Fitting an antibody to an acidic face of acyl carrier protein

How does a binder cover a surface where carboxylates lie beside methionines and isoleucines? Acids need polar partners to replace the water they lose, while hydrophobic side chains need close packing. This site on the acyl carrier protein of Coprococcus catus poses both problems.

Target: MTRDQVKDIVFRTFTDVIADDEIEITEDSGIMDDLDMDSIEMQEVFSDLEEEFEVEILDSMLKRMITIGDVIDVMTELQGKAD

Starting antibody Fv: VH: EVQLQQSGPELVKPGASVKMSCKASGYTSRRIYIHWVKQKPGQGLEWIGYIDPRDGDTKYNEKFKGKATLTSDKSSSTAYMELSSLTSEDSAVYYCARMSTTNYWGQGTLVTVSA VL: DIVMTQSPATLSVTPGDRVSLSCRASQSVRFLVHWYRQKSHESPRLLIKYGFASVSGIPSRFSGSGSGSDFTLSINSVEPEDVGVYYCQNIDVLDQTFGSGTKLEIK

Backbone model:
């Protein structure tokens, strides 16, 4: 998958879980700081990403995931290796 | 900044029910889960469940099914917990909390069950 | 139900000490652990999320490590204000459980 294809999936995942049209989501949005997601919402995002990309998110990966852009980068790397 | 204000202390008799409130302020209509936690005097924390005040979806700890009922009123940004068939084991402080970025907790509601 | 076992039950320290608080799950909870401090007569306060992640407004002397079933909260240099009870929490949406707590005291 290309980074743009990964980006579309990642943005859809966060948008569907947050479910609020008034919240702007960008690649610079901090997943733990700016989006202010409850632990229930964050776990829903993790589960959906793991299912969509057929991977398990490890703590070493989560440490790299500061922004949505970081999530896209990490998931793109995993997909590139799976090819 | 979100703040959670809980209703005042309750002194109730065994067998009765009590309903307490948790009013949120400083947040939008965004989906915000409200968690409820029990703490008996001098003891640790027990998770009761959560409610999504936007649509009323709930999840309960199995231990509290039949004891606790979680409801909400989106128009007043208030979550409620009702405890039924009270016994002395229900005497505790009950917290409501957001479990998000800063994890805001209400000040607690003291429930005392006394004959 | 997943049991979260904290040790030690009480920890008496001198200001400036480096300390570690243990939390062990009865089965793997991956990285799904939060850490709290509860000061006397106060509500709990979140210190560390997802086993390791810092929380805005929490002093950097607090750090978390571990995954699976074995988690550690570390305080690099204890301050007198750190007195309280520390709880770990399994935050799995289907089986949330708090640990029994570790009471931190100043000698």
């Amino acid at each position: 998958m290309t980074r743009d294809q990964v980006k579309d999936i990642v943005f859809r995942t966060f948008t569907d879980v947050i479910a609020d049209d008034e919240i702007e989501i960008t690649e610079d949005s901090g997943i733990m700081d700016d989006l202010d997601m409850d632990s229930i919402e964050m776990q829903e995002v993790f589960s959906d990403l793991e299912e969509e990309f057929e991977v398990e998110i490890l703590d070493s990966m989560l440490k790299r995931m500061i922004t949505i852009g970081d999530v896209i980068d990490v998931m793109t790397e995993l997909q590139g290796k799976a090819d | 900044e979100v703040q959670l204000q809980q209703s005042g202390p309750e002194l109730v008799k065994p067998g009765a029910s009590v309903k307490m409130s948790c009013k949120a302020s400083g947040y939008t209509s965004r989906r915000i889960y409200i968690h409820w936690v029990k703490q008996k005097p001098g003891q640790g924390l027990e998770w009761i469940g959560y409610i999504d005040p936007r649509d009323g979806d709930t999840k309960y700890n199995e231990k509290f099914k039949g004891k606790a009922t979680l409801t909400s009123d989106k128009s007043s940004s208030t979550a409620y917990m009702e405890l039924s068939s009270l016994t002395s084991e229900d005497s505790a402080v009950y917290y409501c909390a957001r479990m998000s970025t800063t994890n805001y907790w209400g000040q607690g509601t003291l429930v005392t069950v006394s004959a | 139900d997943i049991v979260m076992t904290q040790s030690p039950a009480t920890l008496s320290v001198t200001p400036g000490d480096r300390v570690s608080l243990s939390c062990r799950a009865s089965q793997s909870v991956r990285f799904l652990v939060h850490w709290y401090r509860q000061k006397s007569h106060e509500s709990p306060r979140l210190l560390i999320k997802y086993g390791f992640a810092s929380v805005s407004g929490i002093p950097s002397r607090f750090s978390g490590s571990g995954s699976g079933s074995d988690f550690t909260l570390s305080i690099n240099s204890v301050e007198p204000e750190d007195v309280g009870v520390y709880y770990c929490q399994n935050i799995d949406v289907l089986d949330q459980t708090f640990g029994s707590g570790t009471k931190l005291e100043i000698k």

Every structure and outcome here is computed by a predictive model, not measured. Numbering is sequential along each chain. Binder residues are labelled VH or VL, and unlabelled numbered residues are the target's.

We begin in VH with Y to R at position 33 and M to F at position 99. The tyrosine rests against D38, I40 and E41, and the methionine backbone hydrogen-bonds to D38 and S39. The pair is predicted to weaken binding relative to the start. Arginine forms a salt bridge with D38, but phenylalanine only grazes the target, and the lost backbone bonds may outweigh that gain.

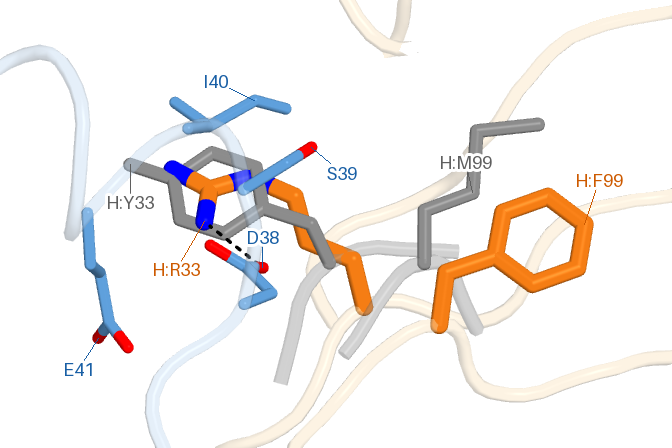
VH Y to R at position 33 and M to F at position 99 near D38 to E41, with old side chains gray, new orange and target blue. Only one of the repeated predictions is pictured each time, with dashes for its possible hydrogen bonds; a bond that most other predictions lack is treated as absent in the text.

The next candidate combines VH Y to H at position 33 with VL F to A at position 52, removing a ring that touches L62 and K63. Affinity is expected to fall sharply. Histidine hydrogen-bonds to D38, but alanine makes no lasting contact, probably leaving hydrophobic surface uncovered.

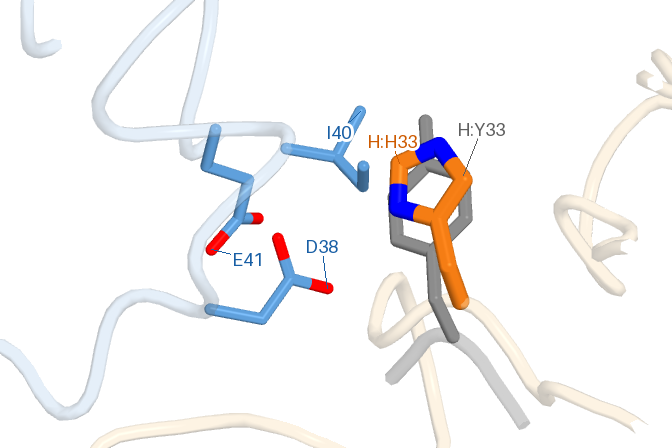
VH Y to H at position 33, beside D38, I40 and E41.

Now VH takes H to N at position 35 and S to N at position 100. The histidine bonds to D38 and touches I40, and the serine bonds to D36. This is predicted to impair binding severely. No reliable bound arrangement emerges, so contacts cannot explain why.

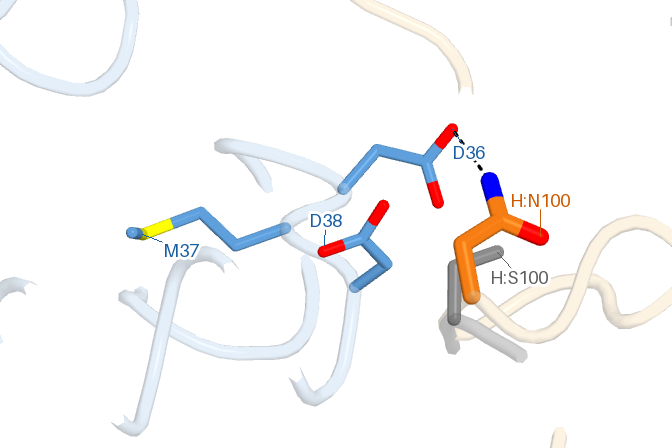
VH S to N at position 100, with D36, M37 and D38.

Consider VH M to K at position 99 with S to L at position 100, where the originals bond to D36, D38 and S39. A large reduction in affinity is expected. Again the complex is too uncertain to interpret.

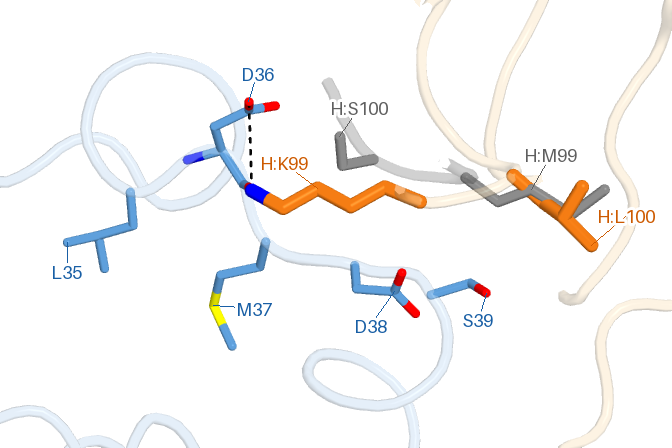
VH M to K at position 99 and S to L at position 100, with L35 to S39.

Another candidate pairs VH Y to N at position 33, over D38, I40 and E41, with VL L to K at position 32, against Q43. Binding is predicted to weaken greatly, and the antibody cannot be placed well enough to show a cause.

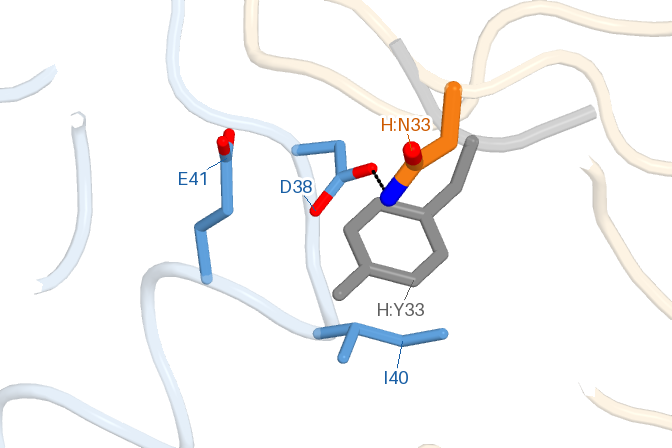
VH Y to N at position 33, with D38, I40 and E41.

In VH, R to T at position 30 replaces a salt-bridge partner of E41, alongside Y to R at position 33. Predicted binding is essentially unchanged, and the start remains the running best. Threonine loses contact while VH R33 pairs with D38, so one salt bridge may simply offset another.

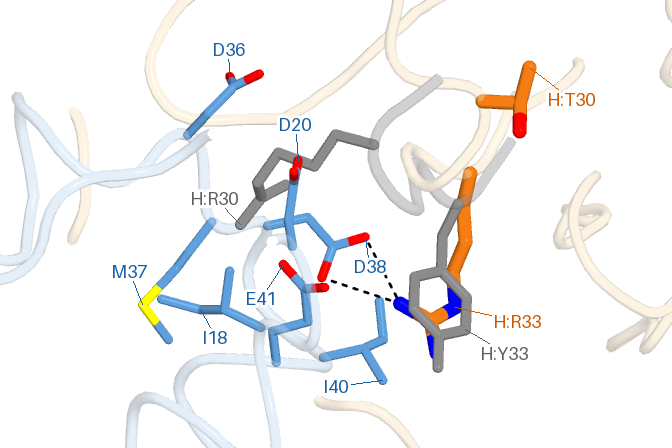
VH R to T at position 30 and Y to R at position 33, with D36, D38, I40 and E41.

VH Y to R at position 33 next accompanies VL L to Y at position 32, whose leucine touches Q43. This is expected to enhance affinity, and both changes enter the running best. VH R33 pairs with D38 and still touches I40, VL Y32 lies against Q43, and VH R31 gains a salt bridge to D20. Since the arginine's earlier pairings bring no gain, the broader ring plausibly helps, though it is never tested alone.

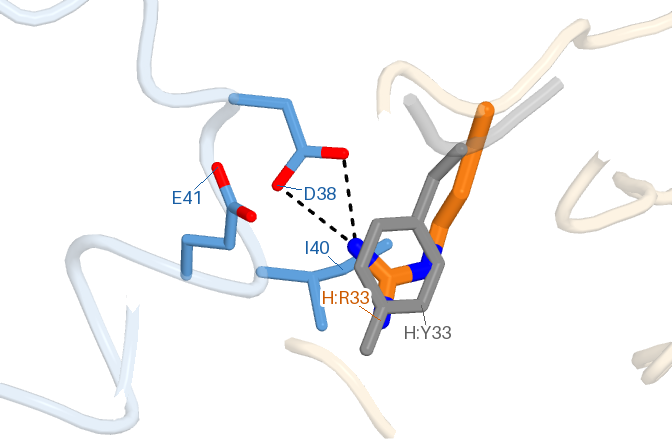
VH Y to R at position 33, beside D38, I40 and E41.

Onto this design go VH T to S at position 101 and VL F to R at position 31. The threonine touches D33 and bonds to the D36 backbone, and the phenylalanine meets F46, D59 and L62. Together they are predicted to impair binding badly. Serine bonds to M32 and D36. Arginine pairs with D59 but sits near K63, so repulsion and lost hydrophobic packing are likely costs.

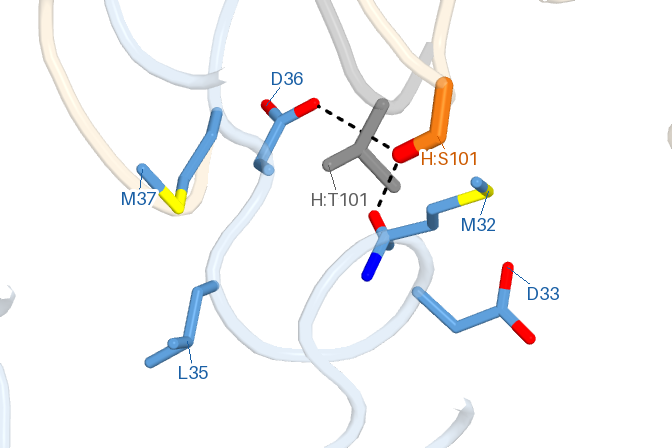
VH T to S at position 101, near M32, D33 and D36.

Take VH S to I at position 29, which grazes D20, and S to R at position 100, which bonds to D36 and touches D38. Much lower affinity is expected. Isoleucine finds no stable partner, while arginine bridges to D38 and E41. Yet VL F31 leaves F46 and D59, suggesting that the added bulk shifts the antibody.

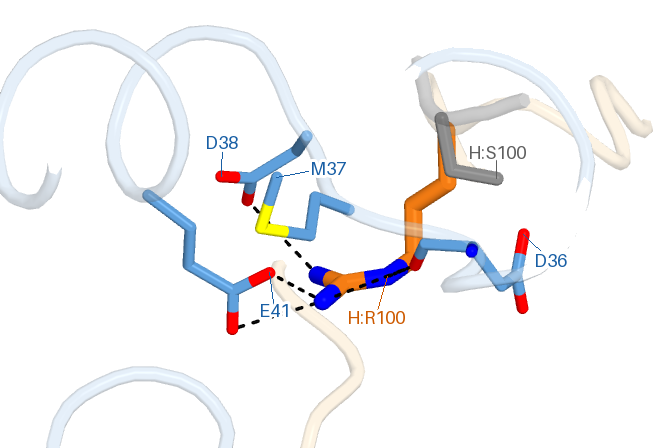
VH S to R at position 100, among D36, M37, D38 and E41.

In VL come R to S at position 30 and F to I at position 31. The arginine engages E50 and the I57 backbone, and the ring covers F46, D59 and L62. The changes are predicted to strengthen binding, and both are carried forward. Serine hydrogen-bonds to D59, isoleucine fits against L62 and K63, and VH R30 now reaches I18 and I23. The shorter side chains may let the whole Fv settle more favorably.

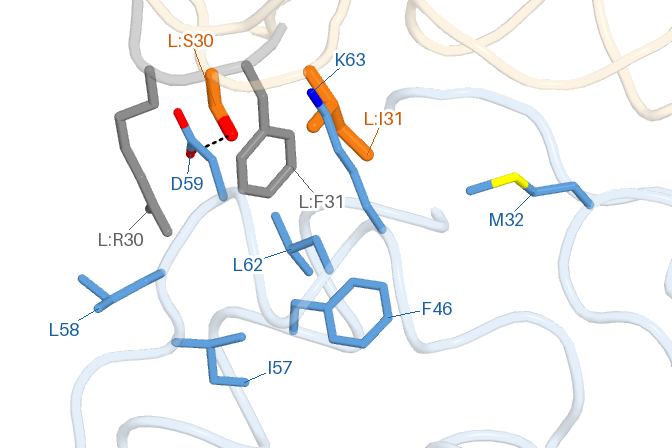
VL R to S at position 30 and F to I at position 31, near F46, D59, L62 and K63.

The following candidate has VH S to N at position 29 and T to Y at position 101. The serine skims D20, I23 and D36, and the threonine holds D33 and the D36 backbone. Binding is predicted to be far weaker than in the running best. Asparagine stays peripheral, while tyrosine presses on M32 and D33, perhaps crowding VL K49, which loses its bond to M32.

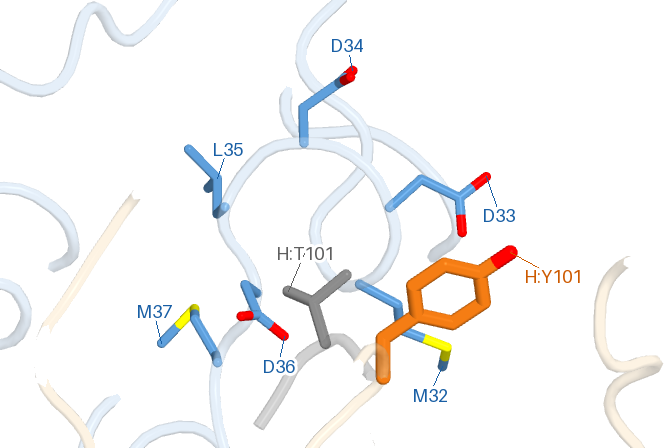
VH T to Y at position 101, along M32 to M37.

VH S to K at position 100 replaces the hydroxyl bonded to D36, and VL V to Y at position 93 replaces a neighbour of I40 and Q43. This is expected to reduce affinity greatly. Tyrosine keeps the valine's contacts and lysine reaches E41, but VH R30 loses I18 and I23. A long side chain again seems to disturb the fit elsewhere.

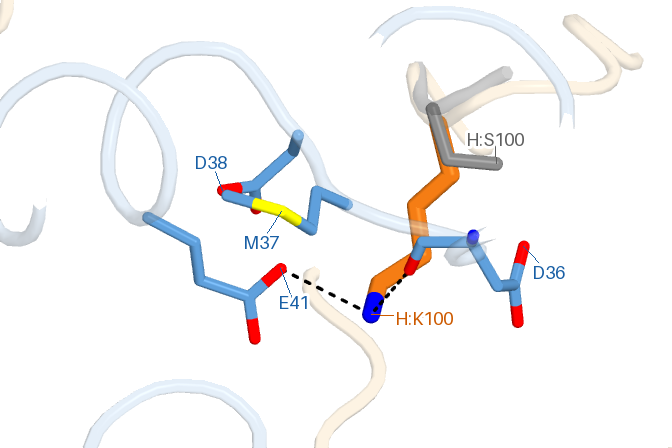
VH S to K at position 100, with D36, M37, D38 and E41.

VH T to Y at position 101, beside D33 and D36, returns with VL Q to H at position 96, where glutamine brushes S39 and I40. The combination is predicted to impair binding. Histidine bonds to S39 and touches I40. Tyrosine lies over D33, D34 and D36 without threonine's bond to the D36 backbone, a possible cause.

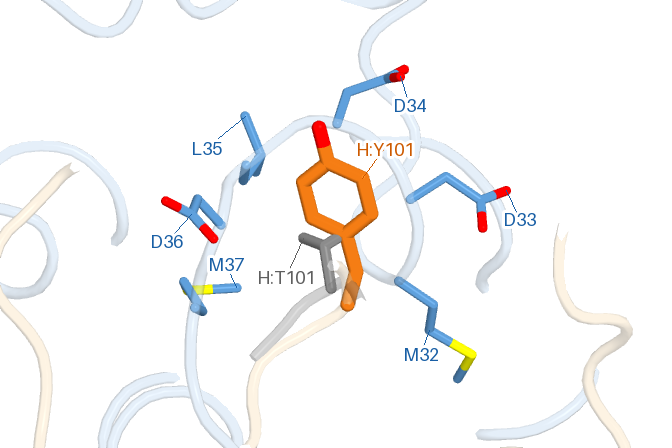
VH T to Y at position 101, near D33, D34 and D36.

Now try VH R to Y at position 30 and T to K at position 101. The arginine engages I18, I23, D36 and E41, and the threonine D33 and D36. Reduced affinity is expected. Tyrosine has no persistent contact, and lysine touches D33 and D36 without a salt bridge. VH R31 takes over bonds to D36 and E41, apparently without fully compensating.

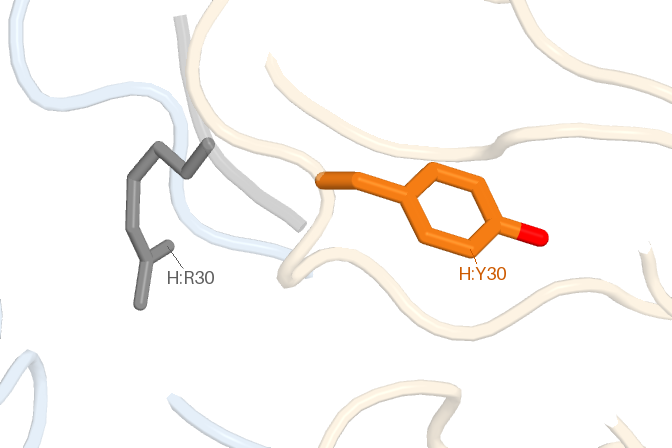
VH R to Y at position 30, with the old binder laid onto the new pose and no target residue near enough to draw.

In VL, S to G at position 30 and Y to E at position 32 replace the partners of D59 and Q43, respectively. They are predicted to weaken binding severely. Glycine cannot keep the D59 hydrogen bond, and glutamate, though still touching Q43, probably pays for bringing negative charge to an acidic protein.

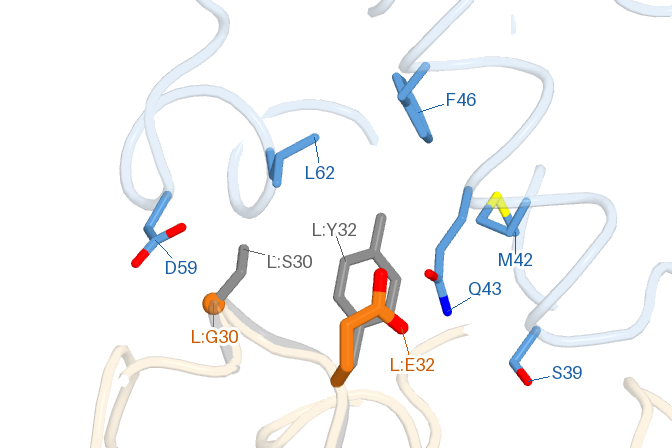
VL S to G at position 30 and Y to E at position 32, near Q43, F46 and D59.

Also in VL, K to F at position 49 joins D to Q at position 92. The framework lysine bonds to the M32 backbone and pairs with D33, while the aspartate scarcely reaches Q43. Expected affinity drops steeply. Phenylalanine touches M32 and glutamine meets Q43, but this packing probably cannot replace the lysine's polar bonds.

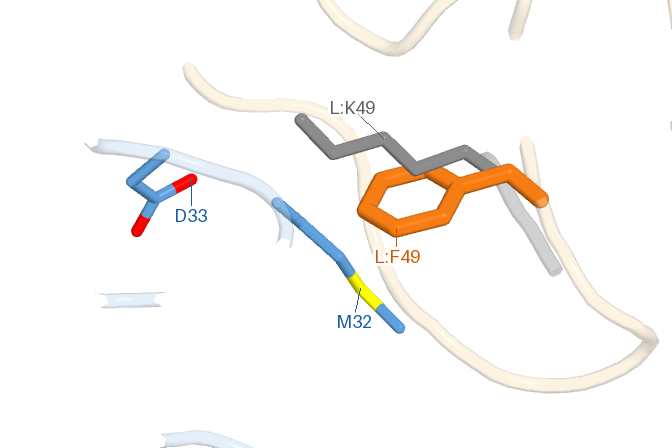
VL K to F at position 49, beside M32 and D33.

The best design overall differs from the start by VH R33 and VL S30, VL I31 and VL Y32, and its interface is predicted with confidence.

Final design: VH: EVQLQQSGPELVKPGASVKMSCKASGYTSRRIRIHWVKQKPGQGLEWIGYIDPRDGDTKYNEKFKGKATLTSDKSSSTAYMELSSLTSEDSAVYYCARMSTTNYWGQGTLVTVSA VL: DIVMTQSPATLSVTPGDRVSLSCRASQSVSIYVHWYRQKSHESPRLLIKYGFASVSGIPSRFSGSGSGSDFTLSINSVEPEDVGVYYCQNIDVLDQTFGSGTKLEIK

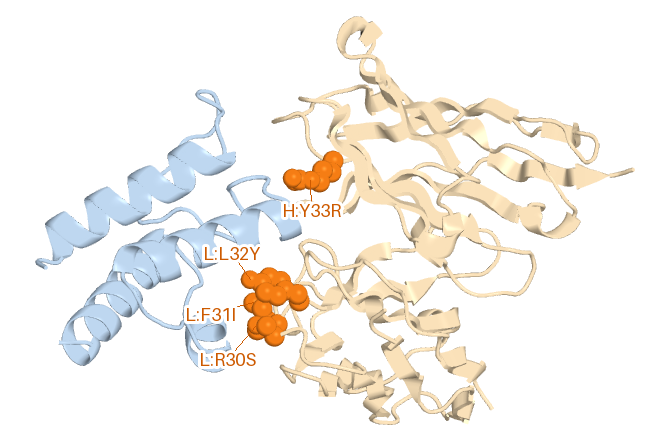
The final complex, with the target pale blue, the binder pale orange and the changed side chains as orange spheres.

Because changes come in pairs, lessons about single positions are inferences. The predictions favor well-placed positive charges facing the acids: VL K49 at D33, VH R98 at D36, VH R33 at D38, and VH R30 and VH R54 at E41. Next to D36 they favor the small hydroxyl side chains of VH S100 and VH T101, as every candidate replacing either fares worse.

Elsewhere they favor uncharged partners: VL S30 to hydrogen-bond with D59, hydrophobic VL I31 against L62 and K63, aromatic VL Y50 and VL F52 around M32, VL Y32 against Q43, and VL V93 against I40. They disfavor charge at VL positions 31 and 32, loss of the VL F52 ring, and bulk at VH position 100, even when it adds a salt bridge.